# A minibinder against ribonuclease VapC

The binder covered a patch of ribonuclease VapC from Verrucomicrobiota where two helices presented small hydrophobic side chains, flanked by arginines and by a loop carrying an aspartate. All structures and outcomes described here were computed, and none was measured experimentally.

Target sequence: MPASPVLADSSYYIRLLRQGQDPLRALAAAAATRDLAVCGVIRCEVGRALRPERVRQRFHAAWDVMINVPTDNRLWQDAEQTLWELDRSGITIPLTDAVIGCCARRIGAVVLTYDHHFSHIPGIRATEELL

Starting binder, 85 residues: DEDSDERLARLLDILAALLSEARKIDPGEVDKARPLFDAVRAALKEIIDSGDPKVRKKYEPEFEREFTRLDRHLALMEILSADDD

Predicted starting complex, target first:
């Protein structure tokens, strides 16, 4: 059975970039056993921080060949429901984390992240390390 | 019919093996490997397309899904290879 896809959120990319590491090469190691996924919120949050055009183009090319989880109207409805339920439980998470979590849930992906907010989202798995 | 199902089952096994080998390809080797994988893909596609239309319709979605996974992996390796020169 193939392993679940991996969806690395913005914190994973940004942390590695700040440490002088290449998140695309780190994710390529996971690709040996897993499909890679991305969504628009992640592309926006990471992409806005990339300054050299050559680096931006490299990330765009890599993201273009991953599973791109669409943020359609049903996904927005799922995110709104998720935020509403968490708020009723006294738990507040950013809208962007809810959207990312819903994308991962839609395709059964594990979220690779340093952001603890994902632990609150029902029906997903989140981890700081694969394997 | 049973001959067509057995043939597709063998093809699915071949595709799974191909995907497994493709996932072992490093970025530095992908330029040499891509034409070989493309040739195997084309040959398998021809075999599937030449089969009974009912059997083809039954298995084509799964086959297309596995080819897509293979193409994604090889494309990522090509992107990383271009960065290394």
């Amino acid at each position: 059975m193939p392993a679940s896809p991996v969806l690395a959120d913005s914190s994973y990319y940004i942390r590695l970039l700040r440490q002088g590491q290449d998140p695309l090469r780190a994710l390529a190691a996971a690709a040996a056993t897993r499909d890679l996924a991305v969504c628009g919120v992640i592309r926006c949050e990471v992409g806005r921080a990339l300054r050299p055009e050559r680096v931006r183009q490299r990330f765009h090319a890599a993201w273009d060949v991953m599973i791109n989880v669409p943020t359609d109207n049903r996904l927005w409805q799922d995110a709104e429901q998720t935020l509403w339920e968490l708020d009723r439980s006294g738990i507040t998470i950013p809208l962007t984390d809810a959207v990312i979590g819903c994308c991962a849930r839609r395709i059964g992906a594990v979220v690779l992240t340093y952001d603890h907010h994902f632990s609150h989202i029902p029906g997903i798995r989140a981890t700081e390390e694969l394997l | 019919d049973e001959d067509s199902d057995e043939r597709l089952a063998r093809l699915l096994d071949i595709l799974a093996a191909l995907l497994s080998e493709a996932r072992k390809i490093d970025p530095g080797e992908v330029d040499k490997a891509r034409p070989l994988f493309d040739a195997v893909r084309a040959a398998l596609k021809e075999i599937i397309d030449s089969g009974d239309p009912k059997v083809r319709k039954k298995y084509e979605p799964e086959f297309e899904r596995e080819f897509t996974r293979l193409d994604r992996h090889l494309a990522l390796m090509e992107i990383l290879s271009a960065d290394d020169d």

The binder initially docked mainly through helix 3. Its Ala75, Leu76 and Ile79 lay over target Ala61, Ala62 and Val65, and its Arg72 and Leu80 rested on target Ile67 and Arg25, respectively. Binder Arg23 and Arg69 paired with target Asp35, while binder Asp83 and Asp84 met target arginines. Each mutant was built from and compared with the incumbent, the best design up to that point.

## Arg69 to Asn and Leu80 to Val

Together, these helix 3 substitutions were predicted to destabilize the complex severely. Arg69 had formed a salt bridge with target Asp35, and Leu80 had touched target Arg25 and made a backbone hydrogen bond to it. The mutant could not be placed reliably. Losing either the charge or the leucine's reach might have been responsible.

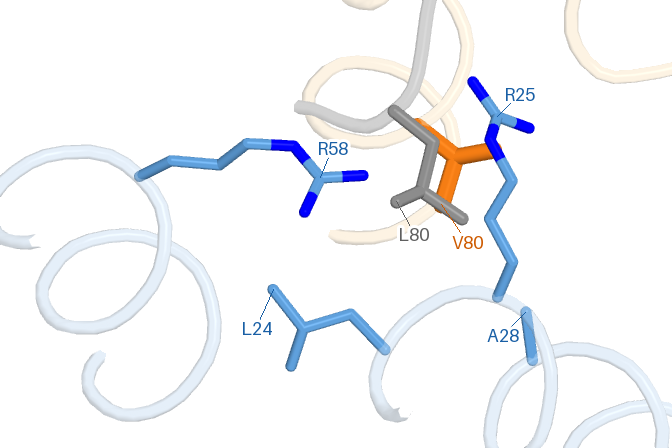
Leu80 to Val, overlaid on the earlier pose near target Leu24, Arg25, Ala28 and Arg58, with the old side chain gray, the new one orange and target residues blue. In every panel, a dashed line is a polar contact in that particular model; the discussion ignores those that don't recur across predictions.

## Ser20 to Arg

With arginine at position 20, in helix 1, the binder was predicted to bind more weakly. The serine had made no lasting target contact and the mutant's pose was uncertain, leaving the loss unexplained.

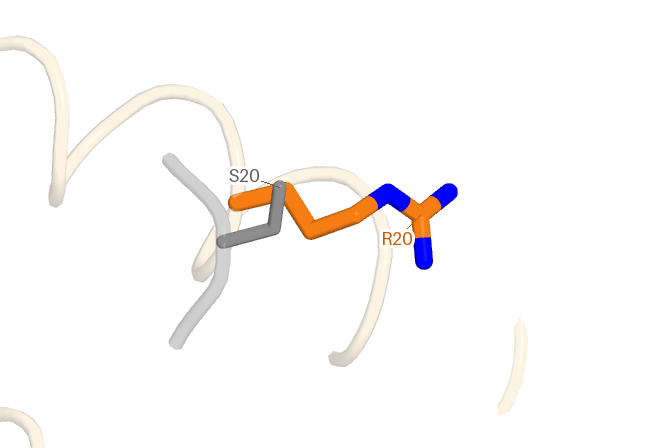
Ser20 to Arg, with no target residue near enough to draw.

## His73 to Lys and Ile79 to Leu

This helix 3 pair was predicted to destabilize the complex. His73 had no steady partner, whereas Ile79 had sat against target Ala61 and Val65. No dependable pose emerged. Leucine's different branching may have fitted that surface less well, though the lysine could also have been at fault.

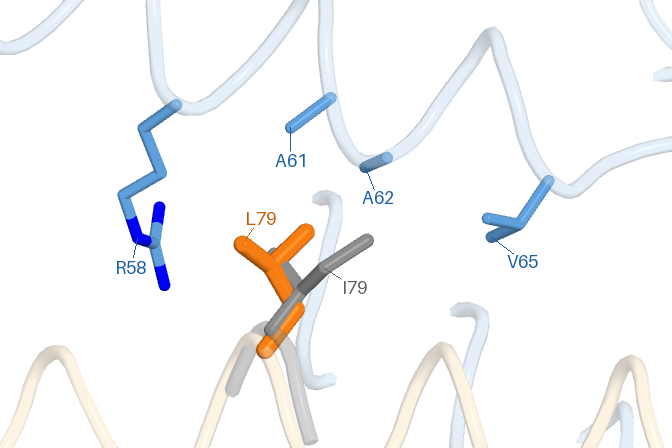
Ile79 to Leu beside target Arg58, Ala61, Ala62 and Val65.

## Leu80 to Ile

Isoleucine at position 80 left predicted binding about the same, and the incumbent stayed. The backbone hydrogen bond to target Arg25 disappeared, but isoleucine nestled against target Leu24, Arg25 and Ala28, and binder Met77 also reached Ala28. Extra nonpolar contact may have offset the lost bond.

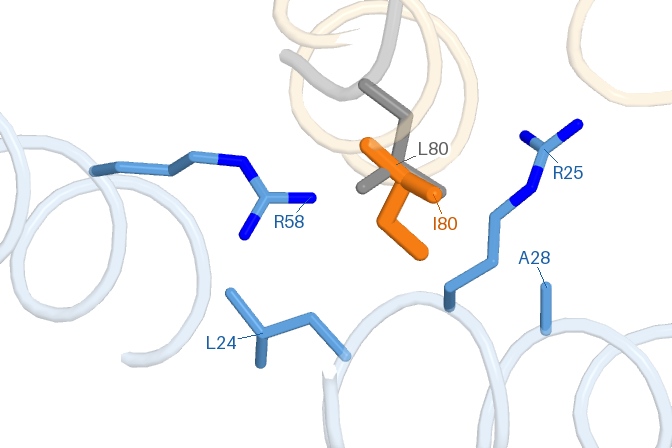
Leu80 to Ile among target Leu24, Arg25, Ala28 and Arg58.

## Leu80 to Phe

The phenylalanine mutant was predicted to bind far more weakly. Where leucine had fitted against target Arg25, the aromatic replacement yielded no trustworthy arrangement. Since isoleucine was tolerated, the ring was probably too bulky or rigid for the site.

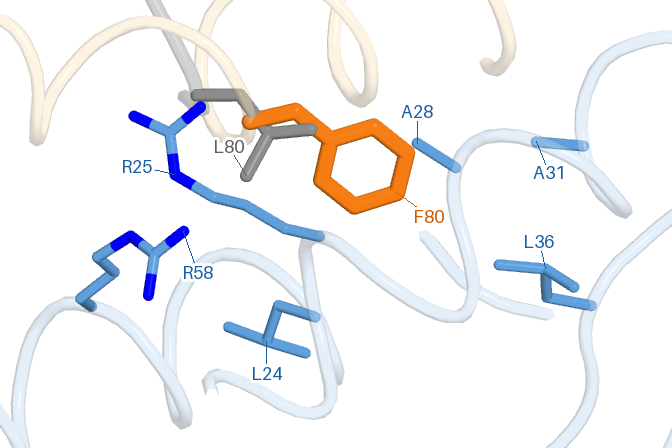
Leu80 to Phe with target Leu24, Arg25, Ala28, Ala31, Leu36 and Arg58.

## Glu21 to Arg

Reversing this charge in helix 1 was predicted to stabilize the complex, and the mutant became the incumbent. Neither side chain touched the target steadily, but contacts shifted elsewhere. Binder Arg72 took over the salt bridge to target Asp35 from Arg23 and Arg69. Binder Arg69 now hydrogen-bonded to the backbone of target Thr33, and binder Leu36 leaned on that threonine. The benefit was presumably indirect, perhaps from a more positive surface near the aspartate-bearing loop.

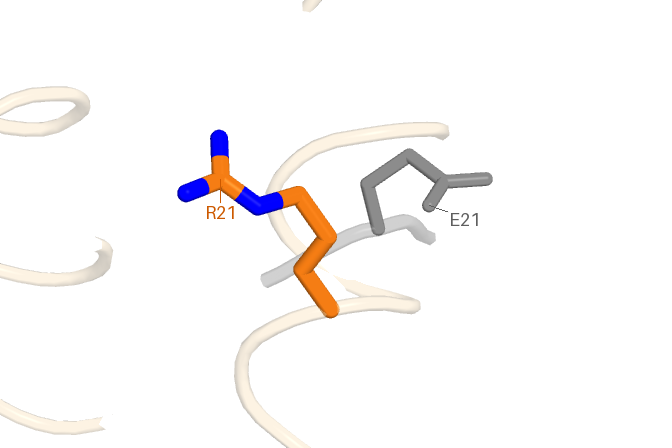
Glu21 to Arg, with the old binder overlaid on the new pose and no target residue within drawing range.

## Pro35 to Asn

Asparagine at binder position 35, in helix 2, made no appreciable difference to predicted binding and was not kept. The proline's contact with target Thr33 vanished, as did those of binder Leu36 with Thr33 and binder Arg69 with target Pro2. These peripheral contacts apparently contributed little.

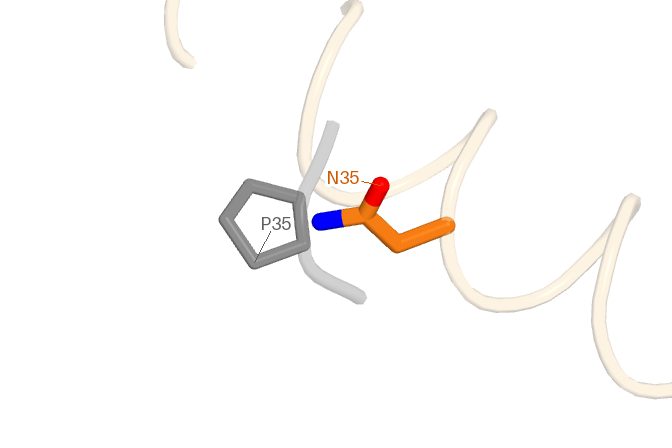
Pro35 to Asn, with the old binder superposed on the new pose and no target residue close enough to show.

## Leu36 to Arg

This helix 2 mutant was predicted to bind more weakly. Leucine had touched target Thr33, but arginine found no steady partner, and binder Arg69 lost its hydrogen bond to the Thr33 backbone. Binder His73 gained contact with target Ala31 and Ala32, and binder Leu76 with target Ala28, suggesting a shifted and less favorable fit.

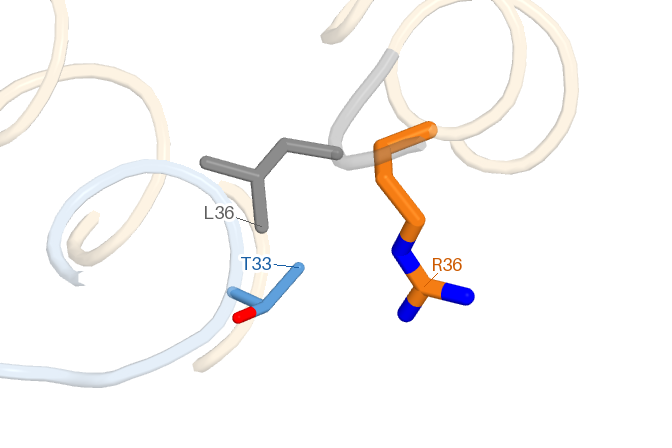
Leu36 to Arg next to target Thr33.

## Leu80 to Glu

Glutamate at position 80 was predicted to destabilize the complex greatly. Leucine had covered target Leu24 and Arg25, and without it the binder's placement became unreliable. Despite the positive charge on Arg25, this spot seemed to need a hydrophobic group, and partly burying a carboxylate would be costly.

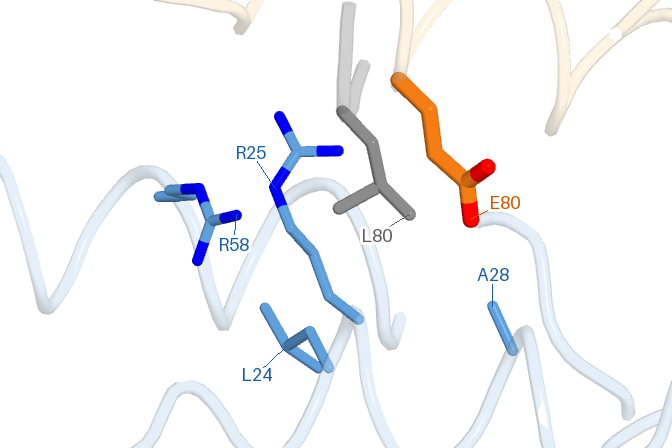
Leu80 to Glu, overlaid on the earlier pose near target Leu24, Arg25, Ala28 and Arg58.

## Arg72 to Ser and Asp85 to Glu

The double mutant was predicted to bind much more weakly. Arg72 had bridged to target Asp35 while lying against target Ile67, whereas the terminal Asp85 only grazed target Arg25. No convincing pose remained. Short, neutral serine was the likelier cause, although this mutant could not separate the substitutions.

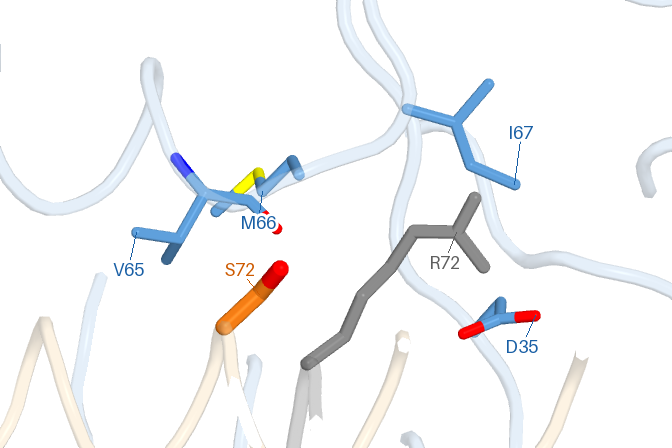
Arg72 to Ser, superposed on the earlier pose beside target Asp35, Val65, Met66 and Ile67.

## Ser20 to Arg and Asp52 to Ser

Combined, these substitutions were predicted to stabilize the complex, and both entered the incumbent. Neither position 20 nor loop position 52 held a target contact before or after, but binder Arg69 regained its salt bridge with target Asp35. Arg20 alone had been unfavorable earlier, so the difference could have come from Ser52, from the Arg21 now present, or from the combination.

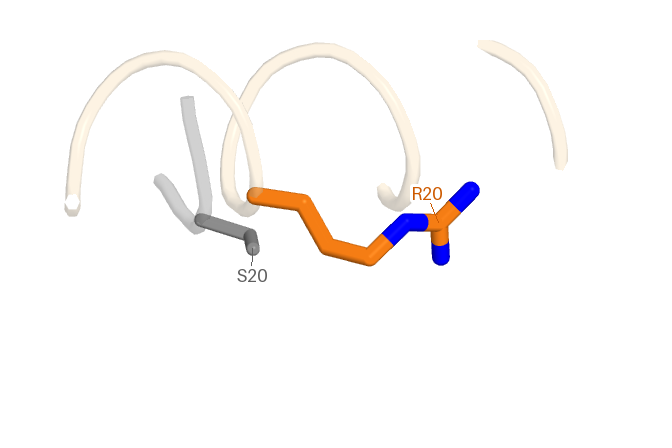
Ser20 to Arg, with no target residue in range.

## Leu36 to Asn

Weaker binding was predicted for asparagine at binder position 36. This position and binder Pro35 both lost touch with target Thr33. Binder Arg69 gave up its salt bridge to target Asp35 and gained contact with target Arg34, while binder His73 again settled on target Ala31 and Ala32. With both polar replacements unfavorable, leucine's hydrophobicity may have helped position helix 2.

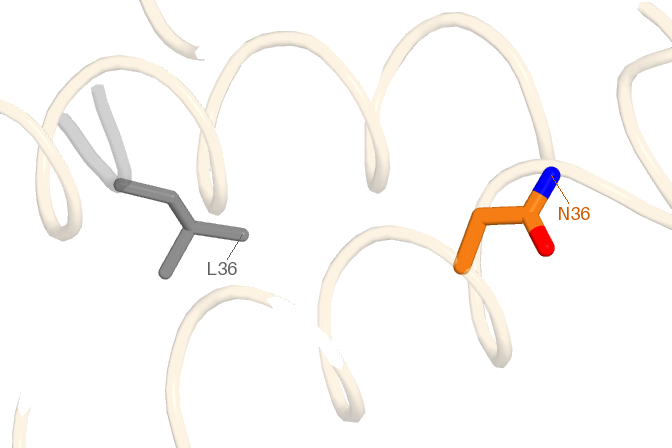
Leu36 to Asn, with the old binder laid over the new pose and no target residue near enough to appear.

## Arg72 to Gly

On its own, this substitution was predicted to destabilize the complex sharply. Glycine could supply neither the salt bridge to target Asp35 nor the packing on target Ile67, and the binder had no well-defined placement. Glycine also tends to loosen helices, but the similar result for the serine-containing mutant pointed toward the missing arginine side chain.

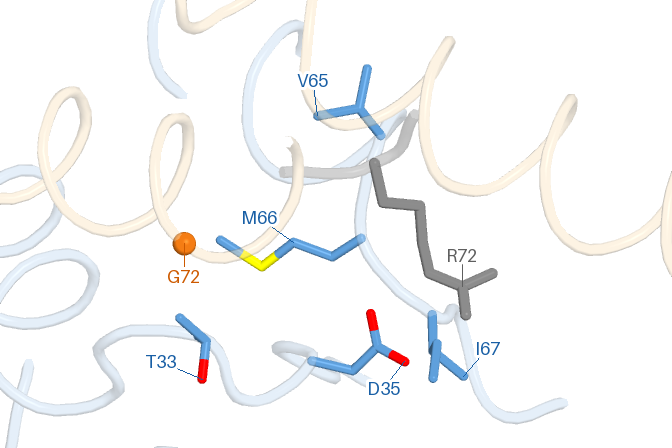
Arg72 to Gly, overlaid on the earlier pose with target Thr33, Asp35, Val65, Met66 and Ile67.

## Ala33 to Val and Asp83 to Glu

Predicted stability was essentially unchanged by this pair, which was not carried forward. In helix 2, Ala33 had brushed target Thr33, and valine made no steady contact. In helix 3, glutamate preserved the aspartate's salt bridge and packing with target Arg58, along with its proximity to the like-charged target Asp22. Either acid seemed to serve.

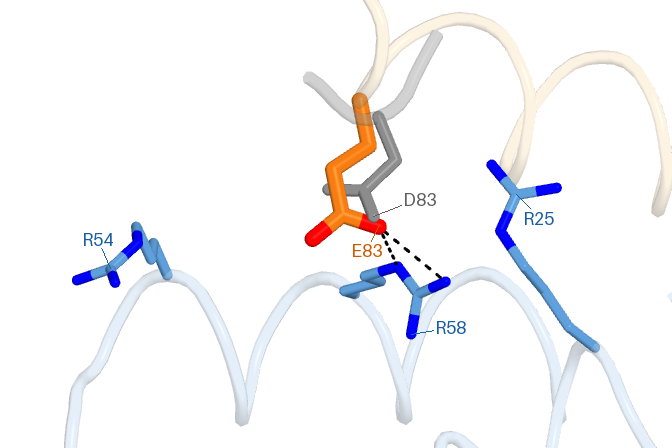
Asp83 to Glu near target Arg25, Arg54 and Arg58.

## His73 to Leu and Ile79 to Phe

A large loss of stability was predicted for these two substitutions. His73 had only skimmed target Ala32 and Thr33, while Ile79 had fitted against target Ala61 and Val65. The mutant's docking was uncertain. Both replacements tried for Ile79 accompanied weaker predicted binding, suggesting a shape preference, but position 73 had changed each time too.

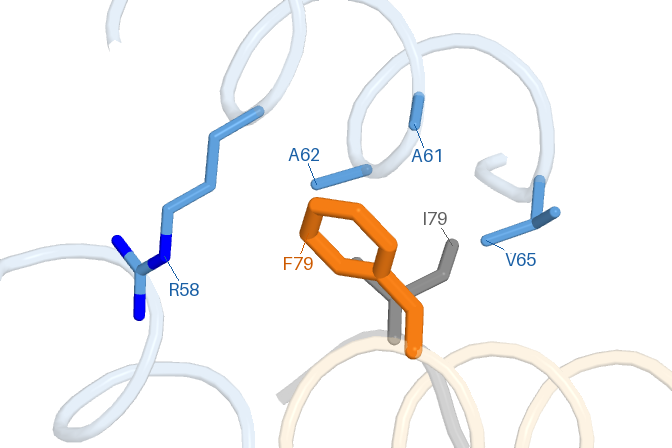
Ile79 to Phe beside target Arg58, Ala61, Ala62 and Val65.

## Lys24 to Val

With valine in the loop after helix 1, the mutant was predicted to bind more tightly and replaced the incumbent. Position 24 stayed clear of the target, but neighboring Arg23 now lay against target Ala32 and Thr33, and binder Arg69 also packed on Thr33. Binder Pro35 and Leu36 left that threonine, and Arg69 lost its salt bridge to target Asp35. Valine may have restricted the loop in a way that positioned Arg23. The gain also suggested that any benefit of Leu36 did not depend on touching the target.

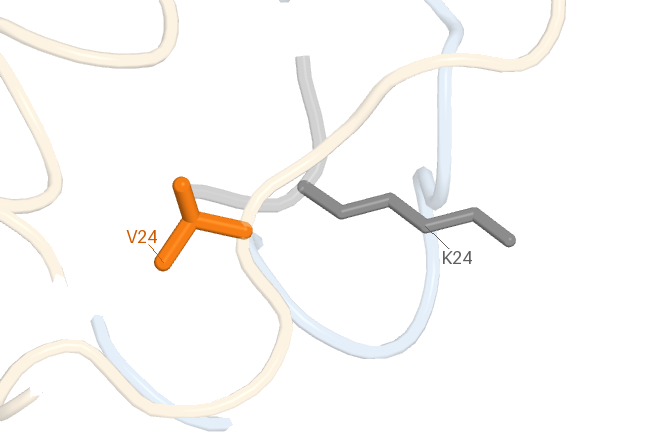
Lys24 to Val, with the old binder superposed on the new pose and no target residue close enough to draw.

## Arg21 to Leu

Leucine at position 21 was predicted to destabilize the complex markedly. Arginine had made only glancing contact with target Thr33, and leucine made no steady one. Binder Arg23 came off Thr33, and binder Arg69 lost its hydrogen bond to that residue's backbone while gaining contact with target Arg34. Binder His73 again met target Ala31 and Ala32, and binder Asp83 moved away from target Asp22. Arginine's advantage over both glutamate and leucine suggested that positive charge here helped orient the binder.

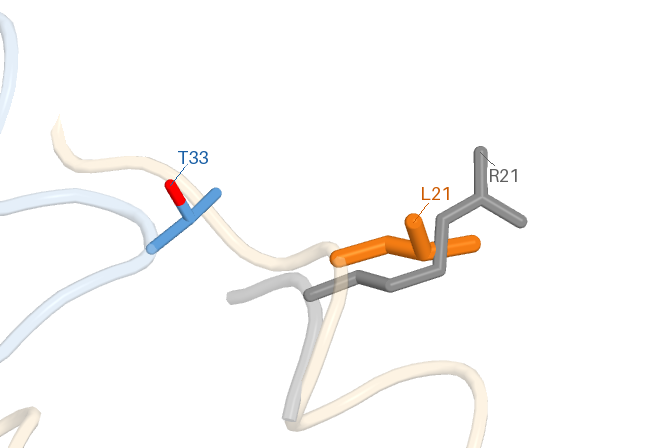
Arg21 to Leu next to target Thr33.

## The final design

The best design overall was the Lys24 to Val mutant, which also carried Ser20 to Arg, Glu21 to Arg and Asp52 to Ser. It was predicted to bind far more tightly than the starting binder, with a confidently modelled interface, although none of the substituted residues made a steady target contact.

Final binder: DEDSDERLARLLDILAALLRRARVIDPGEVDKARPLFDAVRAALKEIIDSGSPKVRKKYEPEFEREFTRLDRHLALMEILSADDD

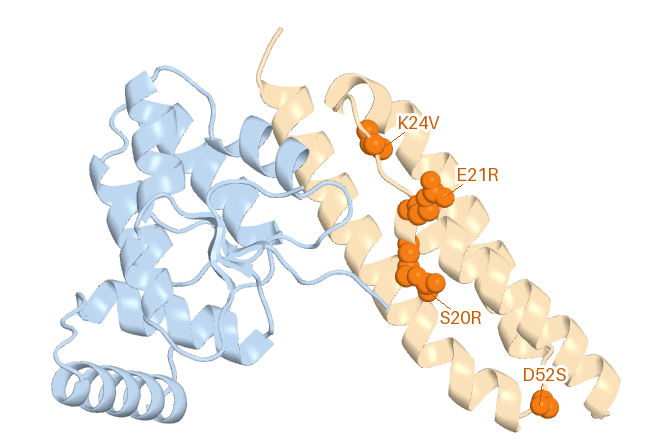
The whole final complex, with the target pale blue, the binder pale orange and side chains that differ from the start as orange spheres.

## What this target wants from a binder

The predictions favored an aliphatic face on helix 3, with Ala75, Leu76 and Ile79 covering target Ala61, Ala62 and Val65, and leucine or isoleucine at position 80 against target Leu24 and Arg25. Charged residues flanked that face: Arg72 reached target Asp35 and Ile67, and aspartate or glutamate at position 83 paired with target Arg58. Binder Arg23 and Arg69 held the target loop around Thr33, apparently supported by Arg21, Val24 and a hydrophobic residue at binder position 36.

The predictions disfavored an aromatic or acidic residue at binder position 80, removal of the Arg72 side chain, polar residues at 36 and loss of the positive charge at 21. Replacing Arg69 or Ile79 also looked risky, though neither was tested alone.